Interviewer: What is the target, and where does the binder sit on it?

Designer: It is a bacterial AMMECR1 domain-containing protein. The binder, a nanobody, sits on a site made mostly of loops, with some strand and helix, that mixes charged and hydrophobic side chains. All structures and binding outcomes here are computed predictions, not measurements.

Interviewer: The target sequence is: MEQKHIYVLTAEQAVRKFVVDGVRLKKPEDVDERLLLKRGCFVSLHLENGDLRGCIGTIEPRFKTLFEEIVQNAISASSTDPRFRPVAPEELSEIKVSVDVLSPFEEVTPDQLDPAVYGLIISDGHRKGVLLPALESVDTVEKQIDIVKKKARLQMVDNDQLKFYRFRSDRFE

The starting nanobody is: QLQLVESGGGLVQAGGSMRLSCAASRNVEVLEMGWHRQAPGKQRELVAKIAWRETDYADSVKGRFTISRDNTKNTVYLQMNSLKVEDTAVYYCAASRNAEVFDYWGQGTQVTVSS

Predicted complex (target, then binder):
Amino acid sequence: MEQKHIYVLTAEQAVRKFVVDGVRLKKPEDVDERLLLKRGCFVSLHLENGDLRGCIGTIEPRFKTLFEEIVQNAISASSTDPRFRPVAPEELSEIKVSVDVLSPFEEVTPDQLDPAVYGLIISDGHRKGVLLPALESVDTVEKQIDIVKKKARLQMVDNDQLKFYRFRSDRFE
Amino acid sequence: QLQLVESGGGLVQAGGSMRLSCAASRNVEVLEMGWHRQAPGKQRELVAKIAWRETDYADSVKGRFTISRDNTKNTVYLQMNSLKVEDTAVYYCAASRNAEVFDYWGQGTQVTVSS
Repeated sequence: MEQKHIYVLTAEQAVRKFVVDGVRLKKPEDVDERLLLKRGCFVSLHLENGDLRGCIGTIEPRFKTLFEEIVQNAISASSTDPRFRPVAPEELSEIKVSVDVLSPFEEVTPDQLDPAVYGLIISDGHRKGVLLPALESVDTVEKQIDIVKKKARLQMVDNDQLKFYRFRSDRFE
Repeated sequence: QLQLVESGGGLVQAGGSMRLSCAASRNVEVLEMGWHRQAPGKQRELVAKIAWRETDYADSVKGRFTISRDNTKNTVYLQMNSLKVEDTAVYYCAASRNAEVFDYWGQGTQVTVSS
């Protein structure tokens, strides 16, 4: 049996500890150095049938280490995502956890986009929208742009007045 | 698999009311559900969506339409009041697996509002 990545194990433990015990997972003294990076991340919960059950993440990290970022996003994905009722303890055996760790952001032009490979951030300097890469139903650059602009309420703004950033999202599951 | 089947459409006079139903083939409580519509010659547009604690409506229907759900029947509803001729369209039930886009769609039900 292959061992899960430390990011996934951390997220799973954070979900379990909070959902079952109401307690925030504490950082161990000998934390894996990969958890010491300062990165944005997303924690996603899916049911065995593939349906999303919760997903919360941060583009710009709030914490000094990925450990705290993953723990907080795991708690939020399981318990405070307003699109979903909080996860109950009896659901945990049916939930699959994944973690996406974001690369640094790169300003690009639209011809450098690829929805299968890169996530997209669009901003006017005040409002911003984000979309992760490799979403099944988002298979064209045009669709990716349209969705991100709508999420940021920028759909009436011409693209030449907006800044585009791409990033990789490394998924661990 | 998720299958969505709309019903309740038909002909209604302006100012009238109509309730659309969307029967899901399984429990959809954890999914974001929505109603979209497409009038002849126009693009499909979101009318209303519902999640656990959130509902949202297109400006053109606010105060007249209400989305709701009955999880015991795996059914989502659109109550449409004070109907206008401009509400004439095919109405589609939709569900979102990834919370970013609607992935599952029903076949649609025709709503025709006559003056």

Numbering is sequential along each chain, with no antibody scheme. How does the nanobody fare with R26L/R97S?

Designer: Binder R26 in CDR1 and R97 in CDR3 both form salt bridges with target D51, and R97 also hydrogen-bonds to the backbone of target G50 and L52. The variant is predicted to impair binding. No reliable pose emerges. Losing positive charge around D51 is a likely cause, though the two substitutions cannot be separated here.

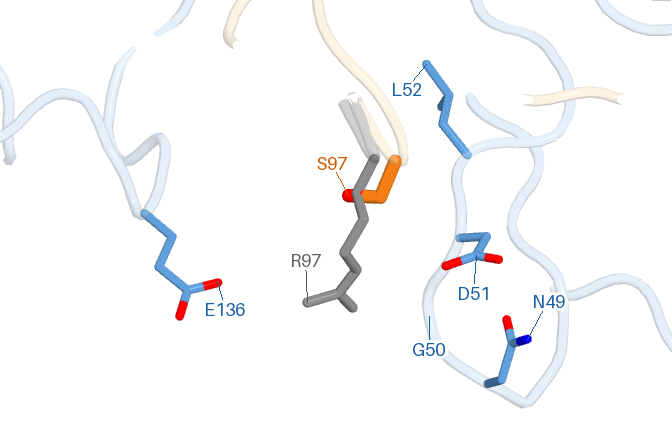
R97S on the earlier design's pose near target G50, D51 and L52, with the old side chain gray, the new one orange and target residues blue. In every panel, a dashed line is a polar contact in that particular model; the discussion ignores those that don't recur across predictions.

Interviewer: What about L31F/W52M?

Designer: Binder L31 in CDR1 rests against target D51. W52 in CDR2 lies along target F84, R85 and P86, and its backbone hydrogen-bonds to that of R83. The pair is predicted to impair binding. The nanobody's placement becomes uncertain, so contacts cannot show which substitution is responsible.

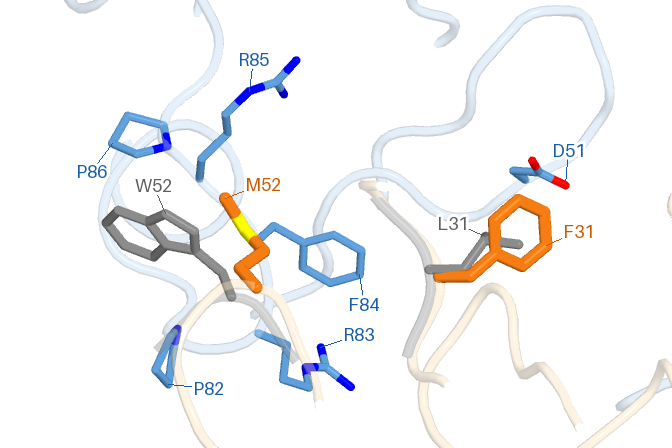
L31F/W52M on the earlier pose, with target D51 and P82 through P86.

Interviewer: And R97Y?

Designer: This replaces only the arginine that engages target G50, D51 and L52, and it is predicted to impair binding relative to the start. There is no dependable pose, but tyrosine lacks the charge to pair with D51, which probably matters.

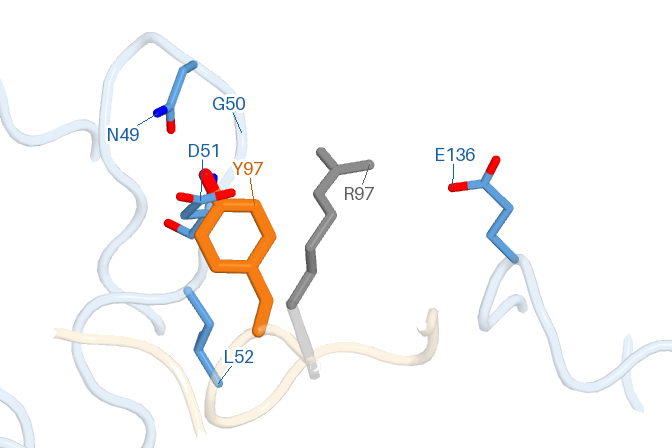
R97Y on the earlier pose, beside target N49 through L52.

Interviewer: What does E100Q do?

Designer: Binder E100 in CDR3 lies against target L131 and L135 and forms a salt bridge with K151. Glutamine is predicted to improve binding greatly, making this the best design so far. Q100 keeps the leucine contacts without the salt bridge. Burying a carboxylate beside leucines may cost more than the bridge repays, whereas a neutral amide of similar shape sheds water more easily. Elsewhere, binder V30 moves from target R53 to D51, and binder A99 gains a backbone hydrogen bond to target R83 as W52 loses its own.

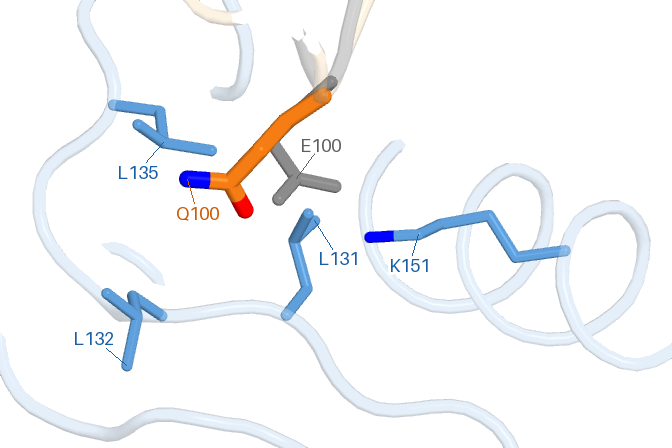
E100Q with target L131, L132, L135 and K151.

Interviewer: With Q100 carried forward, what about A51E?

Designer: Binder A51 in CDR2 sits against target R83. Glutamate is predicted to impair binding severely, and no trustworthy pose remains. An acid beside an arginine looks attractive, but there may be too little room for it.

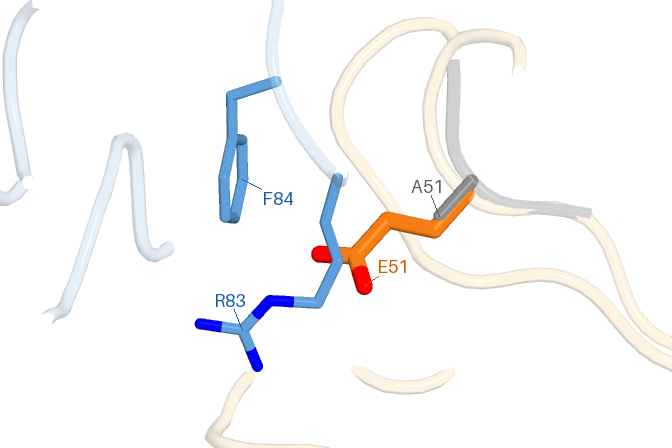
A51E on the earlier pose, next to target R83 and F84.

Interviewer: How does E54I fare?

Designer: Binder E54, also in CDR2, touches target P82. The substitution is predicted to improve binding and joins Q100 in the best design so far. I54 still meets P82, although binder A99 loses its hydrogen bond to target R83. A proline ring offers a nonpolar surface, which plausibly suits isoleucine better than glutamate.

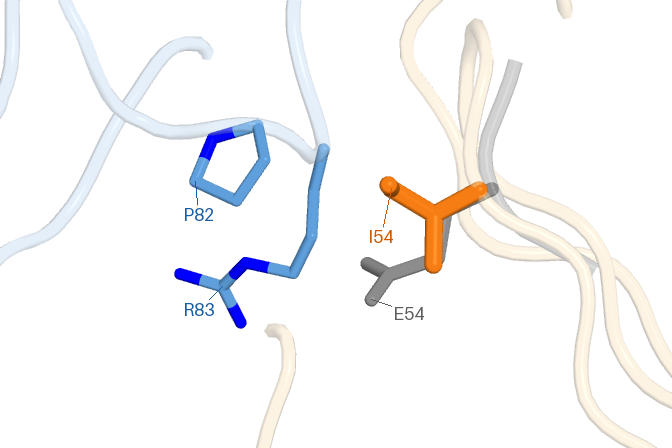
E54I beside target P82 and R83.

Interviewer: What happens with W52Y?

Designer: Binder W52 now covers target R83 through P86. With tyrosine, predicted binding is about the same, so tryptophan stays. Y52 covers the same stretch, and binder A99 regains its hydrogen bond to R83. Either aromatic ring seems to give this loop an adequate surface.

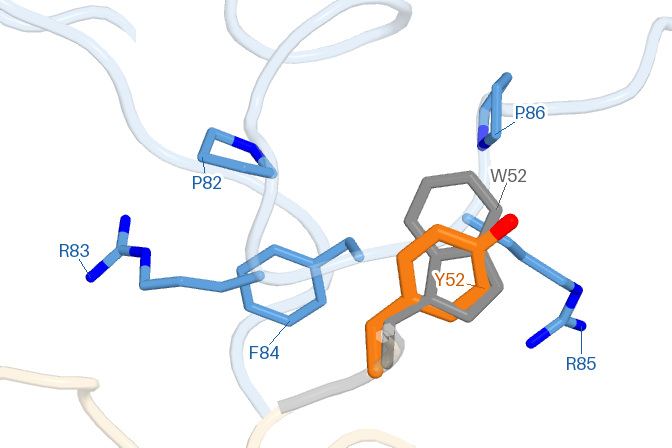
W52Y along target P82 through P86.

Interviewer: And I54L/A99G?

Designer: Binder I54 contacts target P82, while A99 in CDR3 only grazes target L52 and R83. Together the substitutions are predicted to improve binding, and both enter the best design so far. L54 stays on P82 and G99 makes a backbone hydrogen bond to R83, while binder Q100 loses one to the backbone of target L132. Glycine may let the loop settle, or leucine may fit better, but neither effect is isolated.

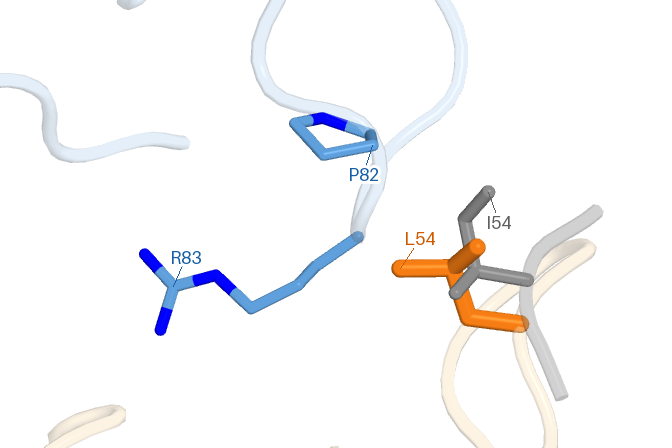
I54L with target P82 and R83.

Interviewer: What does Y57P do to that design?

Designer: Binder Y57 in CDR2 has no lasting contact with the target. Predicted binding is essentially unchanged, and the substitution is not kept. Proline makes no lasting contact either, which probably explains the indifference.

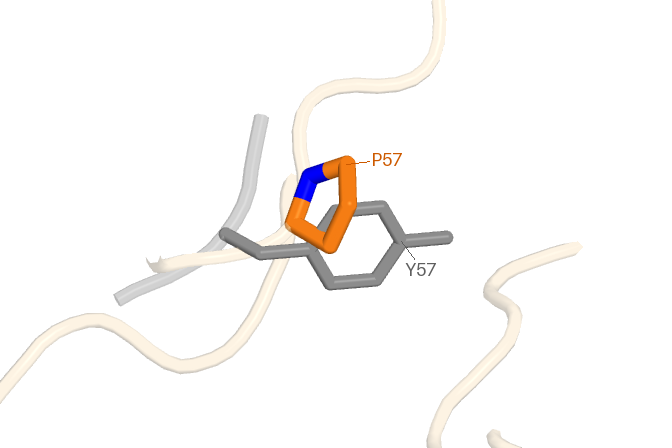
Y57P, with no target residue near enough to draw.

Interviewer: How about L54V?

Designer: Binder L54 leans on target P82. Valine leaves predicted binding about level, so leucine remains. V54 also reaches P82, and binder R44 picks up a backbone hydrogen bond to target K150. Nonpolar character seems to matter more than exact shape at position 54.

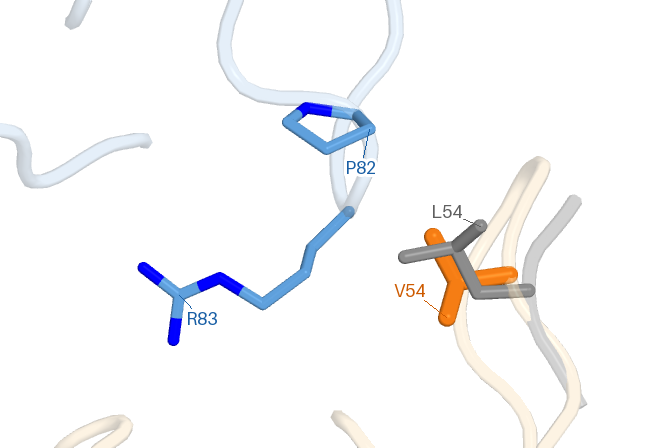
L54V near target P82 and R83.

Interviewer: What comes of A51W?

Designer: The binder's alanine still sits against target R83. Tryptophan is predicted to impair binding sharply. W51 touches target R83 and F84, and binder V30 also gains contact with F84, so added contact need not mean a better fit. As with glutamate, the larger side chain may disturb how CDR2 seats against this loop.

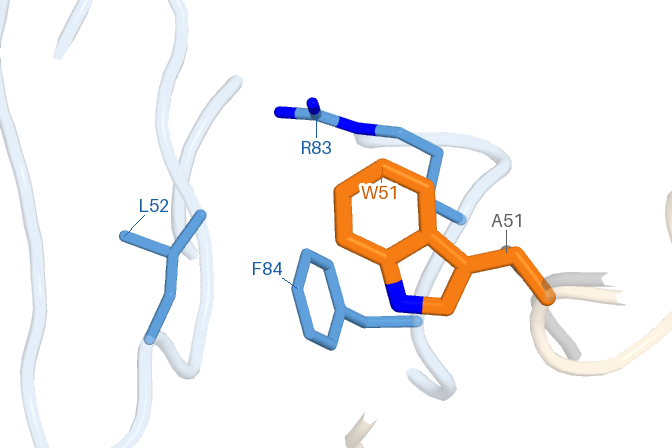
A51W with target L52, R83 and F84.

Interviewer: And V30I/A51E?

Designer: Binder V30 in CDR1 touches target L47 and D51, and A51 touches target R83. This variant is predicted to impair binding heavily, with no settled pose. A51E alone does similar damage in an earlier design, making it the likely cause. The effect of V30I itself is unknown.

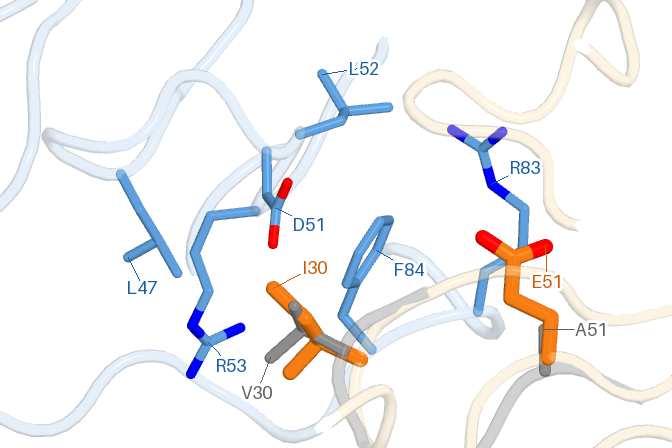
V30I/A51E on the earlier pose, with target L47, D51, R83 and F84.

Interviewer: What about W52R/Y57D?

Designer: Binder W52 spans target R83 through P86, while Y57 has no stable partner. The combination is predicted to impair binding greatly, and its placement is unreliable. Arginine would replace an aromatic face with positive charge near target R83 and R85, which could repel it, but a contribution from Y57D cannot be excluded.

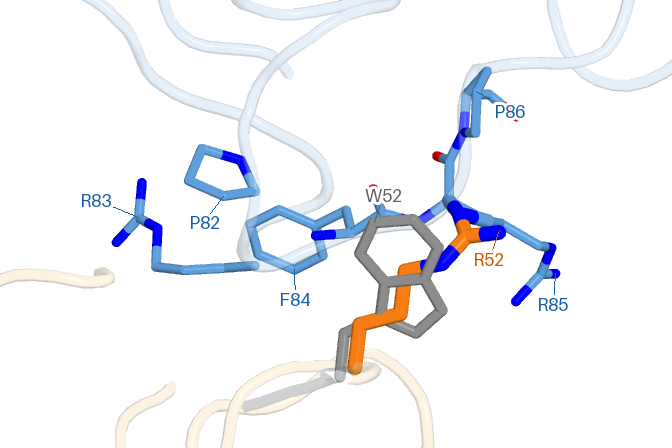
W52R alongside target P82 through P86.

Interviewer: How does V30F turn out?

Designer: Binder V30 rests on target L47 and D51. Phenylalanine makes little difference to predicted binding, so valine is retained. F30 keeps L47 and trades D51 for target R53, F84 and R85. There appears to be room for a ring, with gains and losses perhaps cancelling.

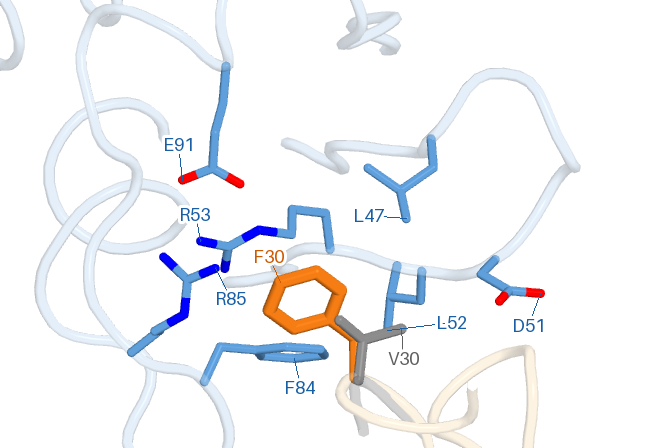
V30F among target L47, D51, R53, F84 and R85.

Interviewer: What does R97Y do in the best design so far?

Designer: Here binder R97 forms a salt bridge with target D51 and hydrogen-bonds to the backbone of N49 and L52. Tyrosine is predicted to impair binding strongly, again without a reliable pose. The substitutions gained elsewhere apparently cannot make up for the arginine's charge and hydrogen bonding.

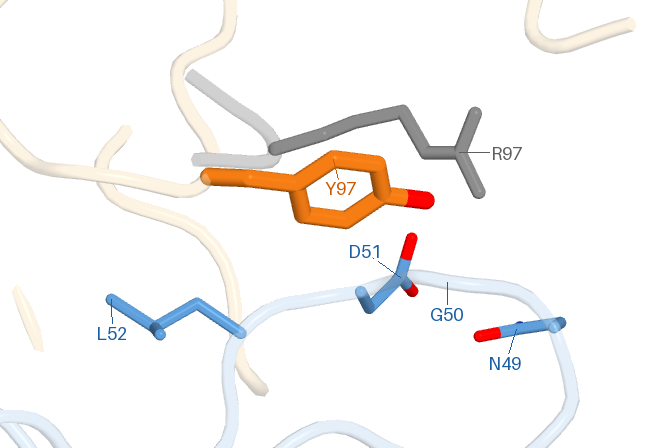
R97Y on the earlier pose, with target N49, G50, D51 and L52.

Interviewer: And D103L?

Designer: Binder D103 in CDR3 only brushes target S137. Leucine is predicted to impair binding severely, leaving the pose uncertain. So light a contact does not explain the result. Aspartate might help shape CDR3, but that is conjecture.

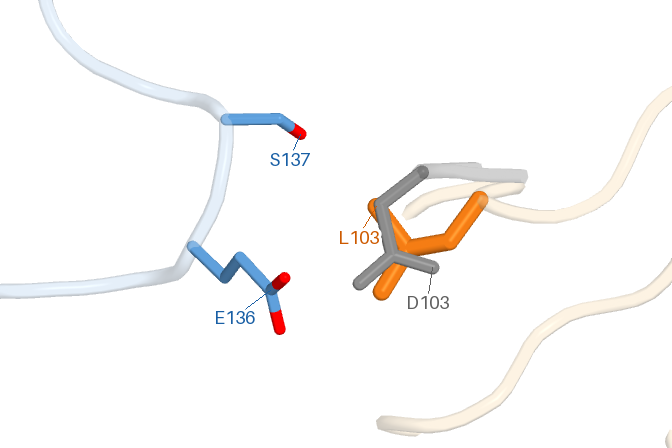
D103L near target E136 and S137.

Interviewer: What happens with R26H?

Designer: Binder R26 forms a salt bridge with target D51. Histidine is predicted to impair binding by a wide margin. H26 holds no steady contact, and binder V30 loses touch with D51, although binder R44 gains a backbone hydrogen bond to target K150. Being shorter and mostly neutral, histidine probably cannot stand in for arginine.

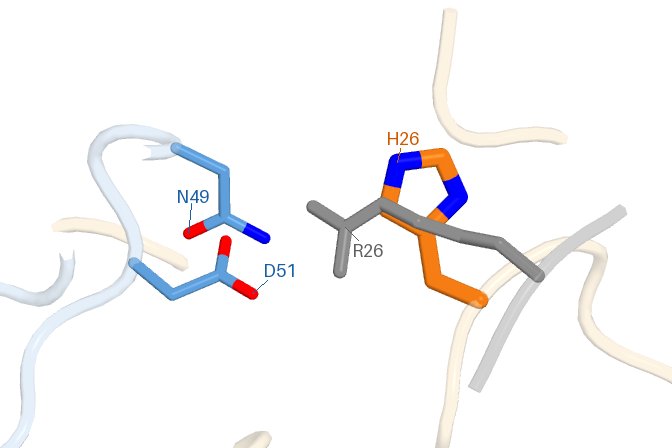
R26H with target N49 and D51.

Interviewer: Which design is best overall?

Designer: The one carrying E54L/A99G/E100Q, a combination predicted to improve binding greatly over the start, with a confidently modelled interface. Its sequence is: QLQLVESGGGLVQAGGSMRLSCAASRNVEVLEMGWHRQAPGKQRELVAKIAWRLTDYADSVKGRFTISRDNTKNTVYLQMNSLKVEDTAVYYCAASRNGQVFDYWGQGTQVTVSS

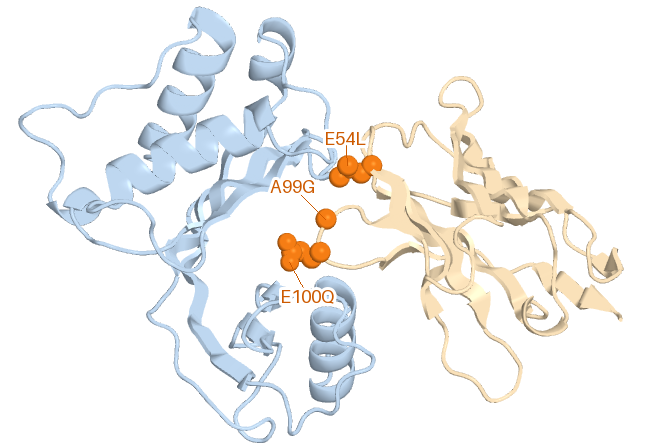
The whole final complex, with the target pale blue, the binder pale orange and side chains that differ from the start as orange spheres.

Interviewer: So what does this target want from a binder?

Designer: The predictions favor arginines at binder positions 26 and 97, paired with target D51. Along the target loop from P82 to P86, they favor a small residue at binder position 51, an aromatic at 52 and an aliphatic one at 54. Glycine at 99 accompanies a gain, though only together with I54L. Against target L131 and L135, neutral glutamine at 100 is much preferred to glutamate, even at the price of a salt bridge.

The modelled interface also has binder L31 on target D51, binder V101 on target L131 and I147, and binder D56 paired with target R153, but no variant isolates their roles. Binder position 30 tolerates phenylalanine, and 57 tolerates proline. The predictions argue against replacing either arginine, enlarging A51, putting leucine at 103, or leaving glutamate against the nonpolar surfaces that positions 54 and 100 face.